# Shaping a minibinder for a DCC oxidoreductase

Our target is the thiol-disulphide oxidoreductase DCC from Alphaproteobacteria, possibly a single domain of it.

Target sequence: MIQIYYDGKCGLCSKEIQHYKHIAPAGIFAWHDVATDPSPLMPLGVAQADALRRLHAKDSQDKMHIGVDAFIVIWRHLPRWHLLATFISIPGIRHVTNFAYARFADYRFKRLPHCQLS

The site is largely helical and hydrophobic. It includes the target's Phe87, a ridge from Ile90 to Ile93, and aromatic residues such as Phe71, Trp75 and Tyr101, alongside the charged Glu16. We begin with a 90-residue minibinder that meets it mainly through helices 3 and 5.

Starting design: SEEELKKQWEELKRNYPEVAKKFKSVEQFINLEKIARELGAYLKENEDATFEEAWKEFEKLFEKYSEKFSEKLKEFITRSFYMLLIFLFQ

Computed backbone of the complex, before any changes:
């Protein structure tokens, strides 16, 4: 089962994740709101602040994916969204996506008070 | 460099052959990579750009580099960039 560690207190992030939960096939994902309950992060060695800063996904082979890679793990199992995962496999697209996502994620992280708990 | 892009094209064909099939030539792949690079540079220099401004820049770049794209490739690129920018700007 794929484990998703997300910020349930981020209004925009939560809406996006709720959409994915709604359309995802049953039994593929376990969804963890680590802003509310960080305990699932303890065995992973992942700080809560890091998981709030970037989406984390542990795939069925126990490999951790962070940021855009974590979204790609989700998208590959979703109708229509798997096309975006395919598009991002193109090197220049991947590079732009990683850069832009990191900048926007850092911007949101700095503005959200609950993310400042280090 | 064009040598780096040709190397990336060979890697794409090896690792993601179904994606590579969308391009009829290495030149189509290179032109898409140029759109991506120049849009990335725009976003880097324009941190406060809106979705609408980023989309307009994409349309400018698409017009510049899309002459040799098939109609199916144009549709795939346009739709995919739209989805990408929606994701990035939400």
């Amino acid at each position: 089962m794929i484990q998703i560690y997300y910020d349930g207190k981020c209004g925009l992030c939560s809406k996006e994740i709720q959409h994915y939960k709604h359309i995802a096939p049953a039994g593929i994902f376990a969804w963890h709101d680590v802003a509310t309950d960080p305990s699932p992060l303890m065995p992973l060695g992942v700080a809560q602040a890091d998981a709030l800063r970037r989406l984390h996904a542990k795939d069925s082979q126990d490999k951790m994916h962070i940021g855009v890679d974590a979204f790609i793990v989700i998208w590959r199992h979703l109708p229509r969204w798997h096309l975006l995962a395919t598009f991002i496999s193109i090197p220049g697209i991947r590079h732009v996506t990683n850069f832009a996502y990191a900048r926007f994620a850092d911007y949101r992280f700095k503005r959200l008070p609950h993310c400042q708990l280090s | 460099s064009e040598e780096e892009l040709k190397k990336q094209w060979e890697e794409l064909k090896r690792n993601y052959p179904e994606v590579a099939k969308k391009f009829k030539s290495v030149e189509q792949f290179i032109n898409l990579e140029k759109i991506a690079r120049e849009l990335g540079a725009y976003l880097k220099e324009n941190e406060d750009a809106t979705f609408e401004e980023a989309w307009k820049e994409f349309e400018k770049l698409f017009e510049k580099y899309s002459e040799k794209f098939s109609e199916k490739l144009k549709e795939f690129i346009t739709r995919s960039f739209y989805m990408l920018l929606i994701f990035l700007f939400q």

Every structure and binding change here is a computational prediction rather than an observation. Mutations are always in the binder, and each mutant is built from, and compared with, the best design so far.

## 1. Positions 77, 81 and 87

We put methionine in place of Ile77, tryptophan in place of Phe81 and tyrosine in place of Phe87. The first two lie by the target's Phe87, while the third packs against its Glu16, Phe71, Trp75 and Tyr101.

The calculation strongly disfavors this mutant and finds no reliable pose. Tryptophan may crowd position 81, though we cannot separate the three effects.

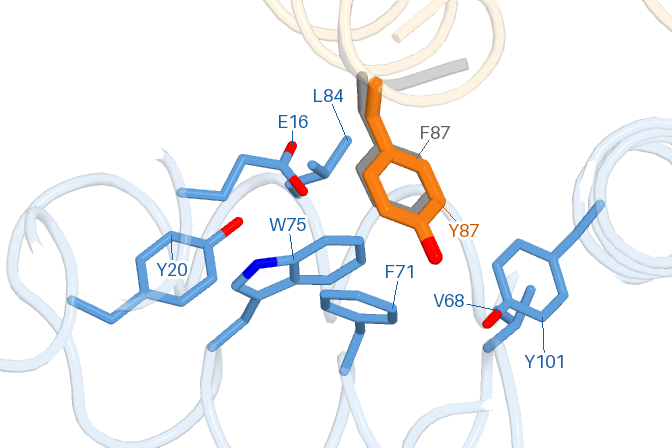
Tyrosine (orange) replaces Phe87 (gray) near target Glu16, Phe71, Trp75 and Tyr101 (blue). In every panel, a dashed line is a polar contact in that particular model; the text goes by what most predictions agree on, which may be fewer bonds.

## 2. Positions 33, 44 and 84

Next comes arginine in place of Glu33, tyrosine in place of Lys44 and glutamate in place of Leu84. Glu33 hydrogen-bonds to the backbone of target Gly92, Lys44 rests on target Phe99, and Leu84 meets target Leu84 and Thr97.

This is predicted to be highly deleterious, leaving the pose uncertain. Burying a charge at 84 is a plausible cost.

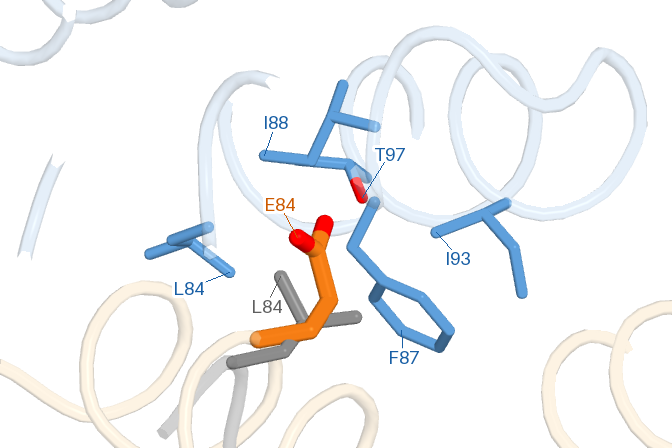
Glutamate replaces Leu84, overlaid on the earlier pose near target Leu84, Ile88 and Thr97.

## 3. Positions 29, 33 and 87

Now try tryptophan in place of Phe29, which touches target Pro91, with phenylalanine in place of Glu33 and histidine in place of Phe87 in the aromatic pocket.

We expect this to hurt badly, and no dependable complex emerges. Histidine may fill the pocket poorly, and phenylalanine cannot supply Glu33's hydrogen bond.

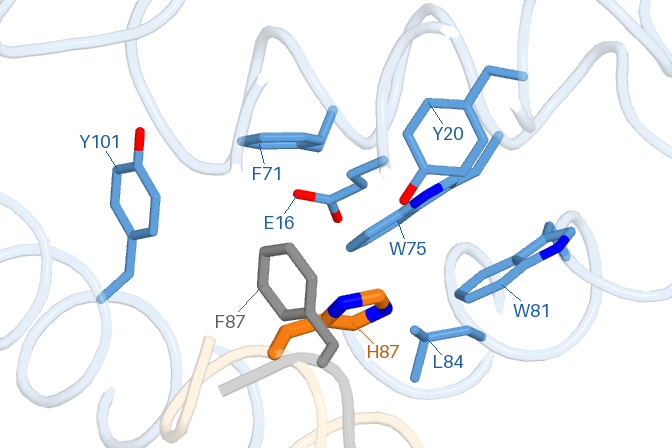
Histidine replaces Phe87, overlaid on the earlier pose near target Phe71, Trp75 and Tyr101.

## 4. Positions 12, 80 and 87

Here we have histidine in place of Leu12, histidine in place of Ser80 and tryptophan in place of Phe87. Leu12 grazes target Ser89 and Pro91, Ser80 touches target Phe87, and binder Phe87 occupies the pocket.

The mutant is predicted to boost binding, so all three mutations carry forward. Trp87 keeps the aromatic contacts and hydrogen-bonds to target Glu16, presumably through its indole NH. His80 spans target Leu83, Leu84 and Phe87, and His12 settles against target Ser89 and Ile90. Each could contribute.

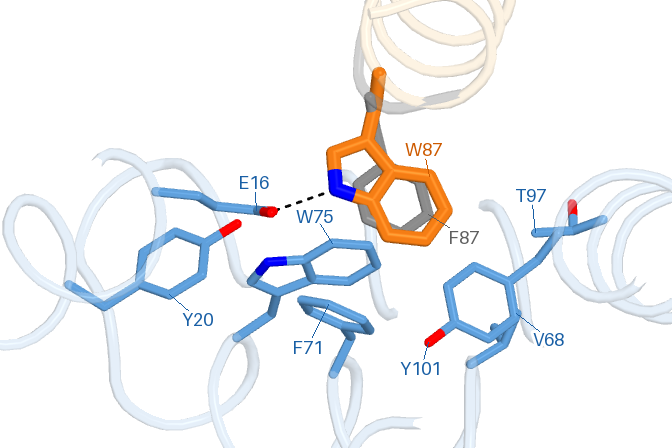
Tryptophan replaces Phe87 among target Glu16, Phe71, Trp75 and Tyr101.

## 5. Positions 16, 29 and 40

Consider glutamate in place of Tyr16, tyrosine in place of Phe29 and leucine in place of Gly40. The old residues touch the target's Ser89, Pro91 and, faintly, Val96, respectively.

The calculation favors this set, and we keep it. Glu16 stays against target Ser89, and Tyr29 makes only light contact. Leu40 reaches target His95, Val96 and Phe99, probably covering a surface that glycine leaves bare.

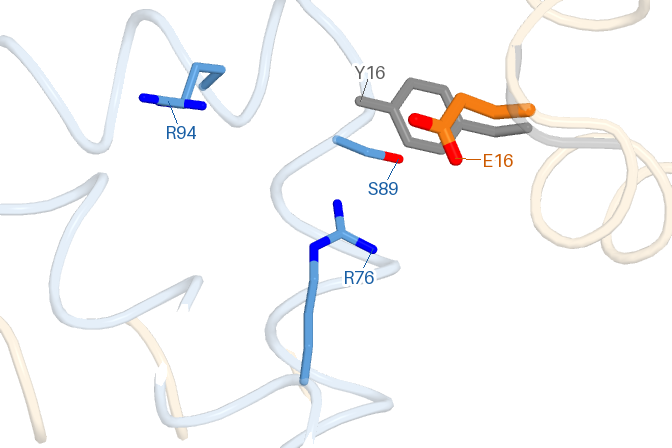
Glutamate replaces Tyr16 near target Arg76, Ser89 and Arg94.

## 6. Positions 12, 16 and 40

This mutant has threonine in place of His12, tyrosine in place of Glu16 and valine in place of Leu40. The first two share target Ser89, while Leu40 covers the patch around target Val96.

It is predicted to diminish binding. Val40 keeps leucine's partners, but Thr12 only brushes target Pro91 and Tyr16 has no lasting contact, suggesting that the loss lies with those two.

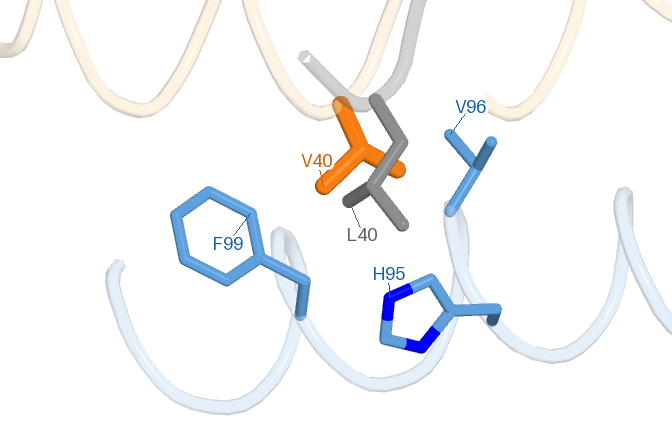
Valine replaces Leu40 beside target His95, Val96 and Phe99.

## 7. Positions 19, 31 and 39

We put alanine in place of Val19, glutamate in place of Asn31 and phenylalanine in place of Leu39. Val19 lies against target Thr86 and Ile90, Asn31 has no steady partner, and Leu39 skims target Val96.

These mutations are predicted to be beneficial and join the best design so far. Phe39 now packs on target Val96, which may help. Ala19 makes less contact and Glu31 none that persists, so the contacts explain this only partly.

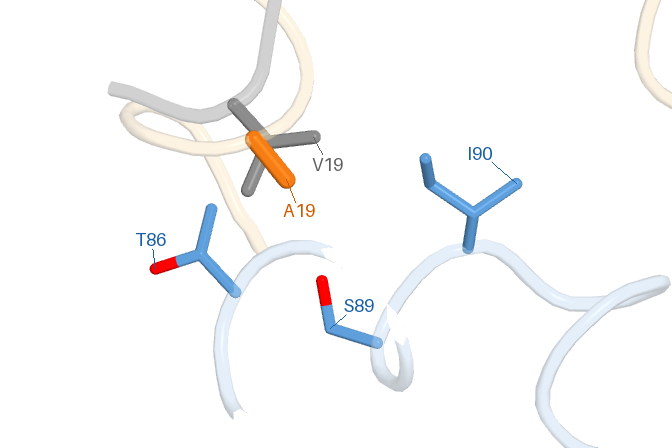
Alanine replaces Val19 near target Thr86, Ser89 and Ile90.

## 8. Positions 40, 47 and 81

Take glycine in place of Leu40, proline in place of Glu47 and tryptophan in place of Phe81. These residues contact the target's Val96 and Phe99, its Arg103, and its Phe87 and Ile93, respectively.

Predicted binding diminishes sharply, with no trustworthy pose. Glycine gives up leucine's packing, but the starting design docks with Gly40, so the bulky Trp81 or rigid Pro47 may matter more.

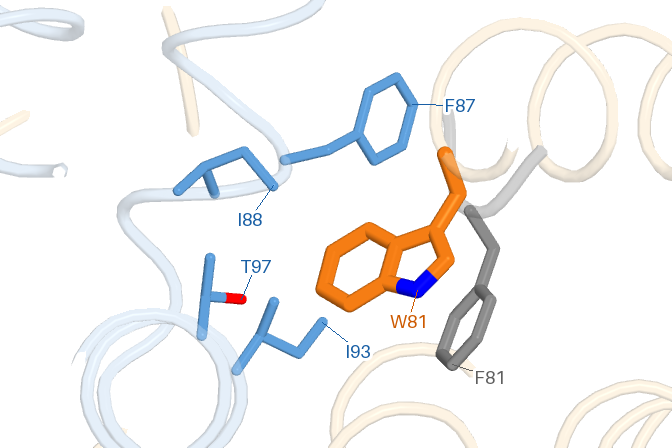
Tryptophan replaces Phe81 near target Phe87, Ile88 and Ile93.

## 9. Positions 16, 29 and 76

Now we have arginine in place of Glu16, phenylalanine in place of Tyr29 and proline in place of Phe76. Binder Glu16 by now forms a salt bridge with target Arg76, Tyr29 rests on target Pro91, and Phe76 on target Phe87.

The combination is heavily disfavored by the calculation, which cannot place it confidently. Arginine could repel target Arg76, and proline probably disrupts helix 5.

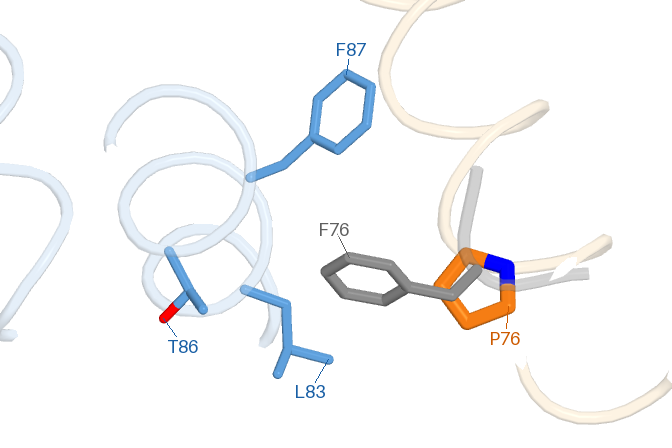
Proline replaces Phe76, overlaid on the earlier pose near target Leu83, Thr86 and Phe87.

## 10. Positions 8, 16 and 44

Next is tryptophan in place of Gln8, which touches target Pro91, tyrosine in place of the salt-bridging Glu16, and leucine in place of Lys44, beside target Phe99.

This is expected to hurt considerably. Trp8 gains packing and a hydrogen bond to the backbone of target Ser89, and Leu44 keeps its partner. But Tyr16 trades the salt bridge for target Thr86, and binder Leu43 loses a backbone hydrogen bond to target Arg103. Those losses may outweigh the gains.

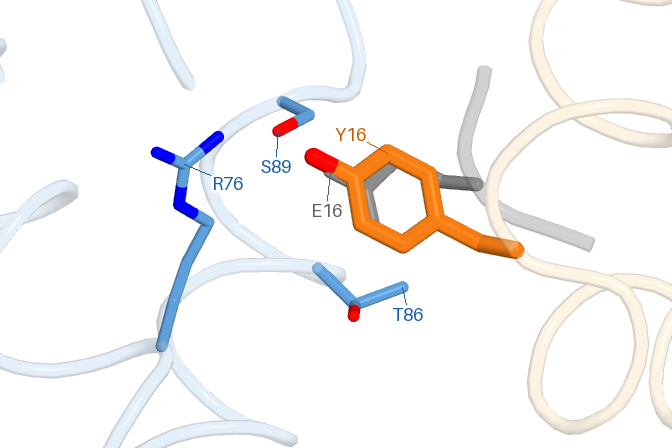
Tyrosine replaces Glu16 near target Arg76, Thr86 and Ser89, with the old binder overlaid on the new pose.

## 11. Positions 33, 36 and 47

We put leucine in place of both Glu33 and Ala36, which meet target Gly92, and proline in place of Glu47, beside target Arg103.

The prediction is strongly deleterious. Leu36 adds target Ile93 and Val96, but Leu33 loses the hydrogen bond and Pro47 hardly reaches target Arg103. Extra hydrophobic contact apparently does not compensate.

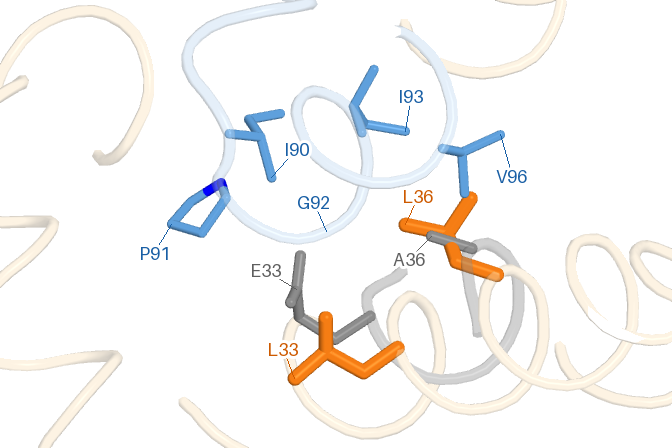
Leucines replace Ala36 and Glu33 near target Gly92, Ile93 and Val96.

## 12. Positions 19, 36 and 87

Try glutamine in place of Ala19, tyrosine in place of Ala36 and serine in place of Trp87. The alanines sit by target Thr86 and Gly92, respectively, and Trp87 fills the aromatic pocket.

The calculation disfavors this by a wide margin and offers no firm pose. Serine would leave the pocket mostly empty, and tyrosine may clash at 36.

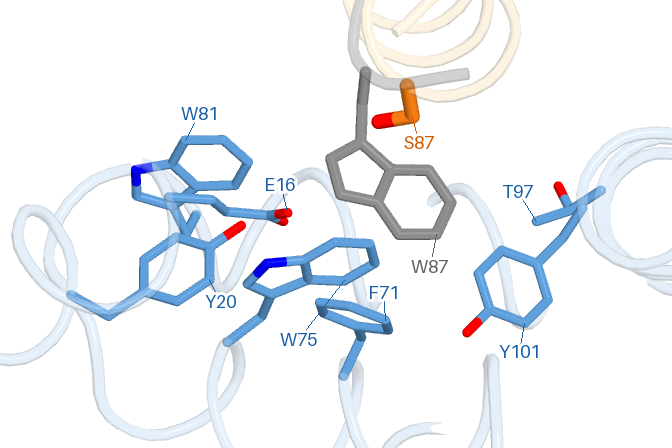
Serine replaces Trp87, overlaid on the earlier pose near target Glu16, Trp75 and Tyr101.

## 13. Positions 47, 84 and 89

Here is arginine in place of Glu47, glutamine in place of Leu84 and valine in place of Phe89. The originals contact the target's Arg103, its Ile88 and Thr97, and its Phe104, respectively.

Binding is predicted to diminish greatly, and the pose is unresolved. Arg47 would face a like charge, and Gln84 would bring a polar group into hydrophobic surroundings.

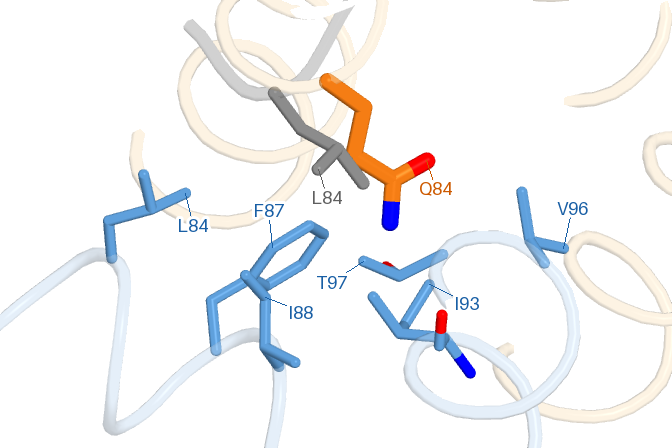
Glutamine replaces Leu84, overlaid on the earlier pose near target Ile88 and Thr97.

## 14. Positions 23, 32 and 81

We put arginine in place of both Phe23 and Leu32, which pack against target Ile90, and leucine in place of Phe81, against target Phe87 and Ile93.

This is expected to hurt severely, and no convincing complex forms. Two charges probably suit the nonpolar ridge poorly.

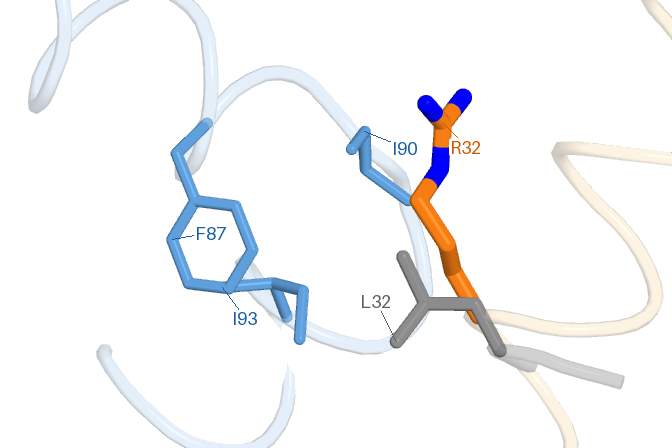
Arginine replaces Leu32, overlaid on the earlier pose near target Phe87, Ile90 and Ile93.

## 15. Positions 16, 81 and 87

Consider leucine in place of Glu16, isoleucine in place of Phe81 and glutamine in place of Trp87. These positions hold the salt bridge, the contact with target Phe87 and Ile93, and the aromatic pocket.

The mutant is predicted to be very deleterious, with its placement in doubt. Glutamine could still hydrogen-bond, but is unlikely to match a ring's packing.

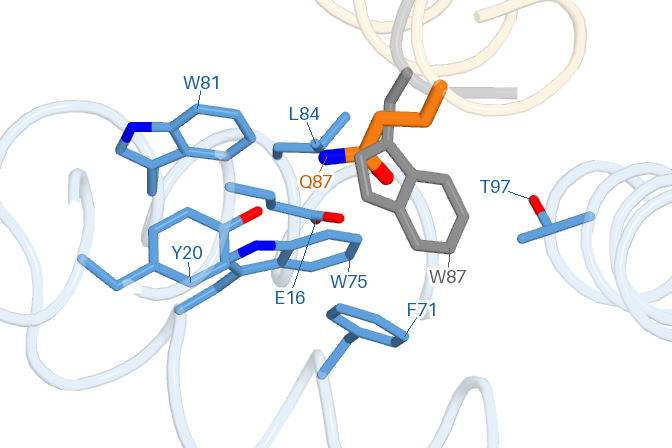
Glutamine replaces Trp87, overlaid on the earlier pose near target Glu16, Phe71 and Trp75.

## 16. Positions 12, 32 and 33

Now take methionine in place of His12 and threonine in place of both Leu32 and Glu33. Together, the old residues grip target Ile90, Pro91 and Gly92.

The calculation strongly disfavors the change. Met12 keeps only target Ile90, both threonines make glancing contact, and the hydrogen bond disappears. Binder Leu88 and Phe89 also leave target Phe104, suggesting that the loosening spreads.

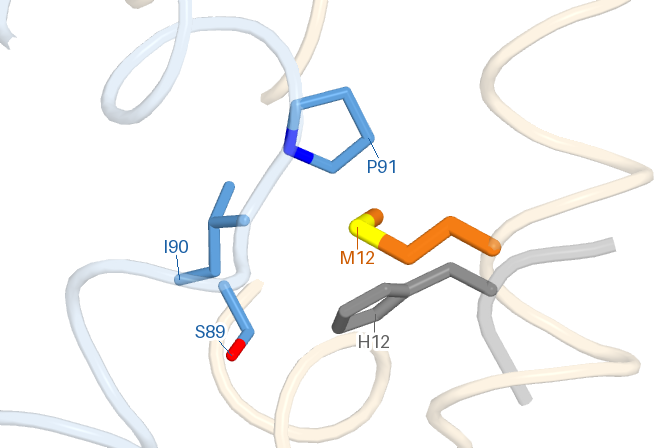
Methionine replaces His12 near target Ser89, Ile90 and Pro91.

## 17. Positions 77, 84 and 89

We put valine in place of Ile77, glycine in place of Leu84 and histidine in place of Phe89. These pack on the target's Phe87, its Ile88 and Thr97, and its Phe104, respectively.

Predicted binding diminishes steeply. Val77 keeps its partner, but Gly84 only grazes target Ala100, His89 loses steady contact, and the pose shifts. Helix 5 has probably lost important hydrophobic support.

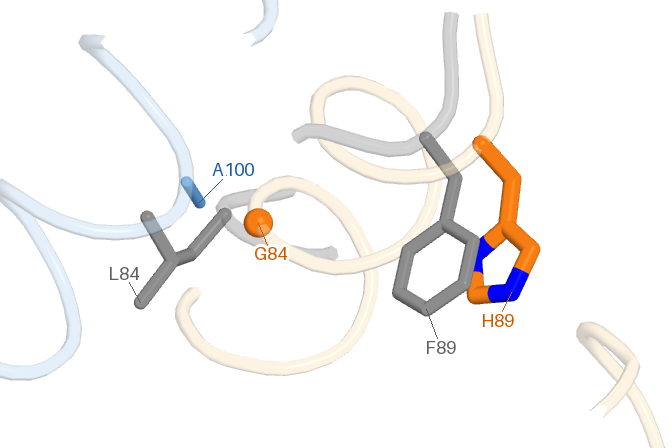
Glycine replaces Leu84 and histidine replaces Phe89 near target Ala100, with the old binder overlaid on the new pose.

## What this target wants

The best design overall is mutant 7, which includes the mutations from mutants 4 and 5. It is strongly favored over the start by the calculation, and its predicted interface is confident.

Final design: SEEELKKQWEEHKRNEPEAAKKFKSVEQYIELEKIAREFLAYLKENEDATFEEAWKEFEKLFEKYSEKFSEKLKEFITRHFYMLLIWLFQ

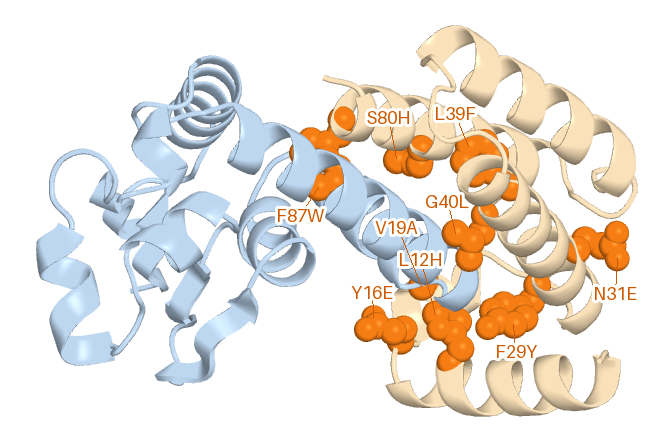
The final complex shows the target in pale blue, the binder in pale orange and the changed side chains as orange spheres.

Since mutations come in threes, individual preferences are inferences. On binder helix 5, the predictions favor tryptophan at 87, filling the aromatic pocket and hydrogen-bonding to target Glu16. Around it they favor His80 and the hydrophobic Phe76, Phe81, Leu84, Leu88 and Phe89.

Along the target's ridge, they favor binder His12, nonpolar Phe23 and Leu32, a small Ala36, and Glu33 for its hydrogen bond to target Gly92. Binder Phe39 and Leu40 cover target Val96, while glutamates at 16 and 47 face target Arg76 and Arg103.

The predictions argue against small or strongly polar residues at binder positions 84 and 87, resizing Phe81, proline at 47 or 76, and positive charge beside the target's ridge or arginines. Added packing does not appear to pay when hydrogen bonds or a salt bridge are lost along with it.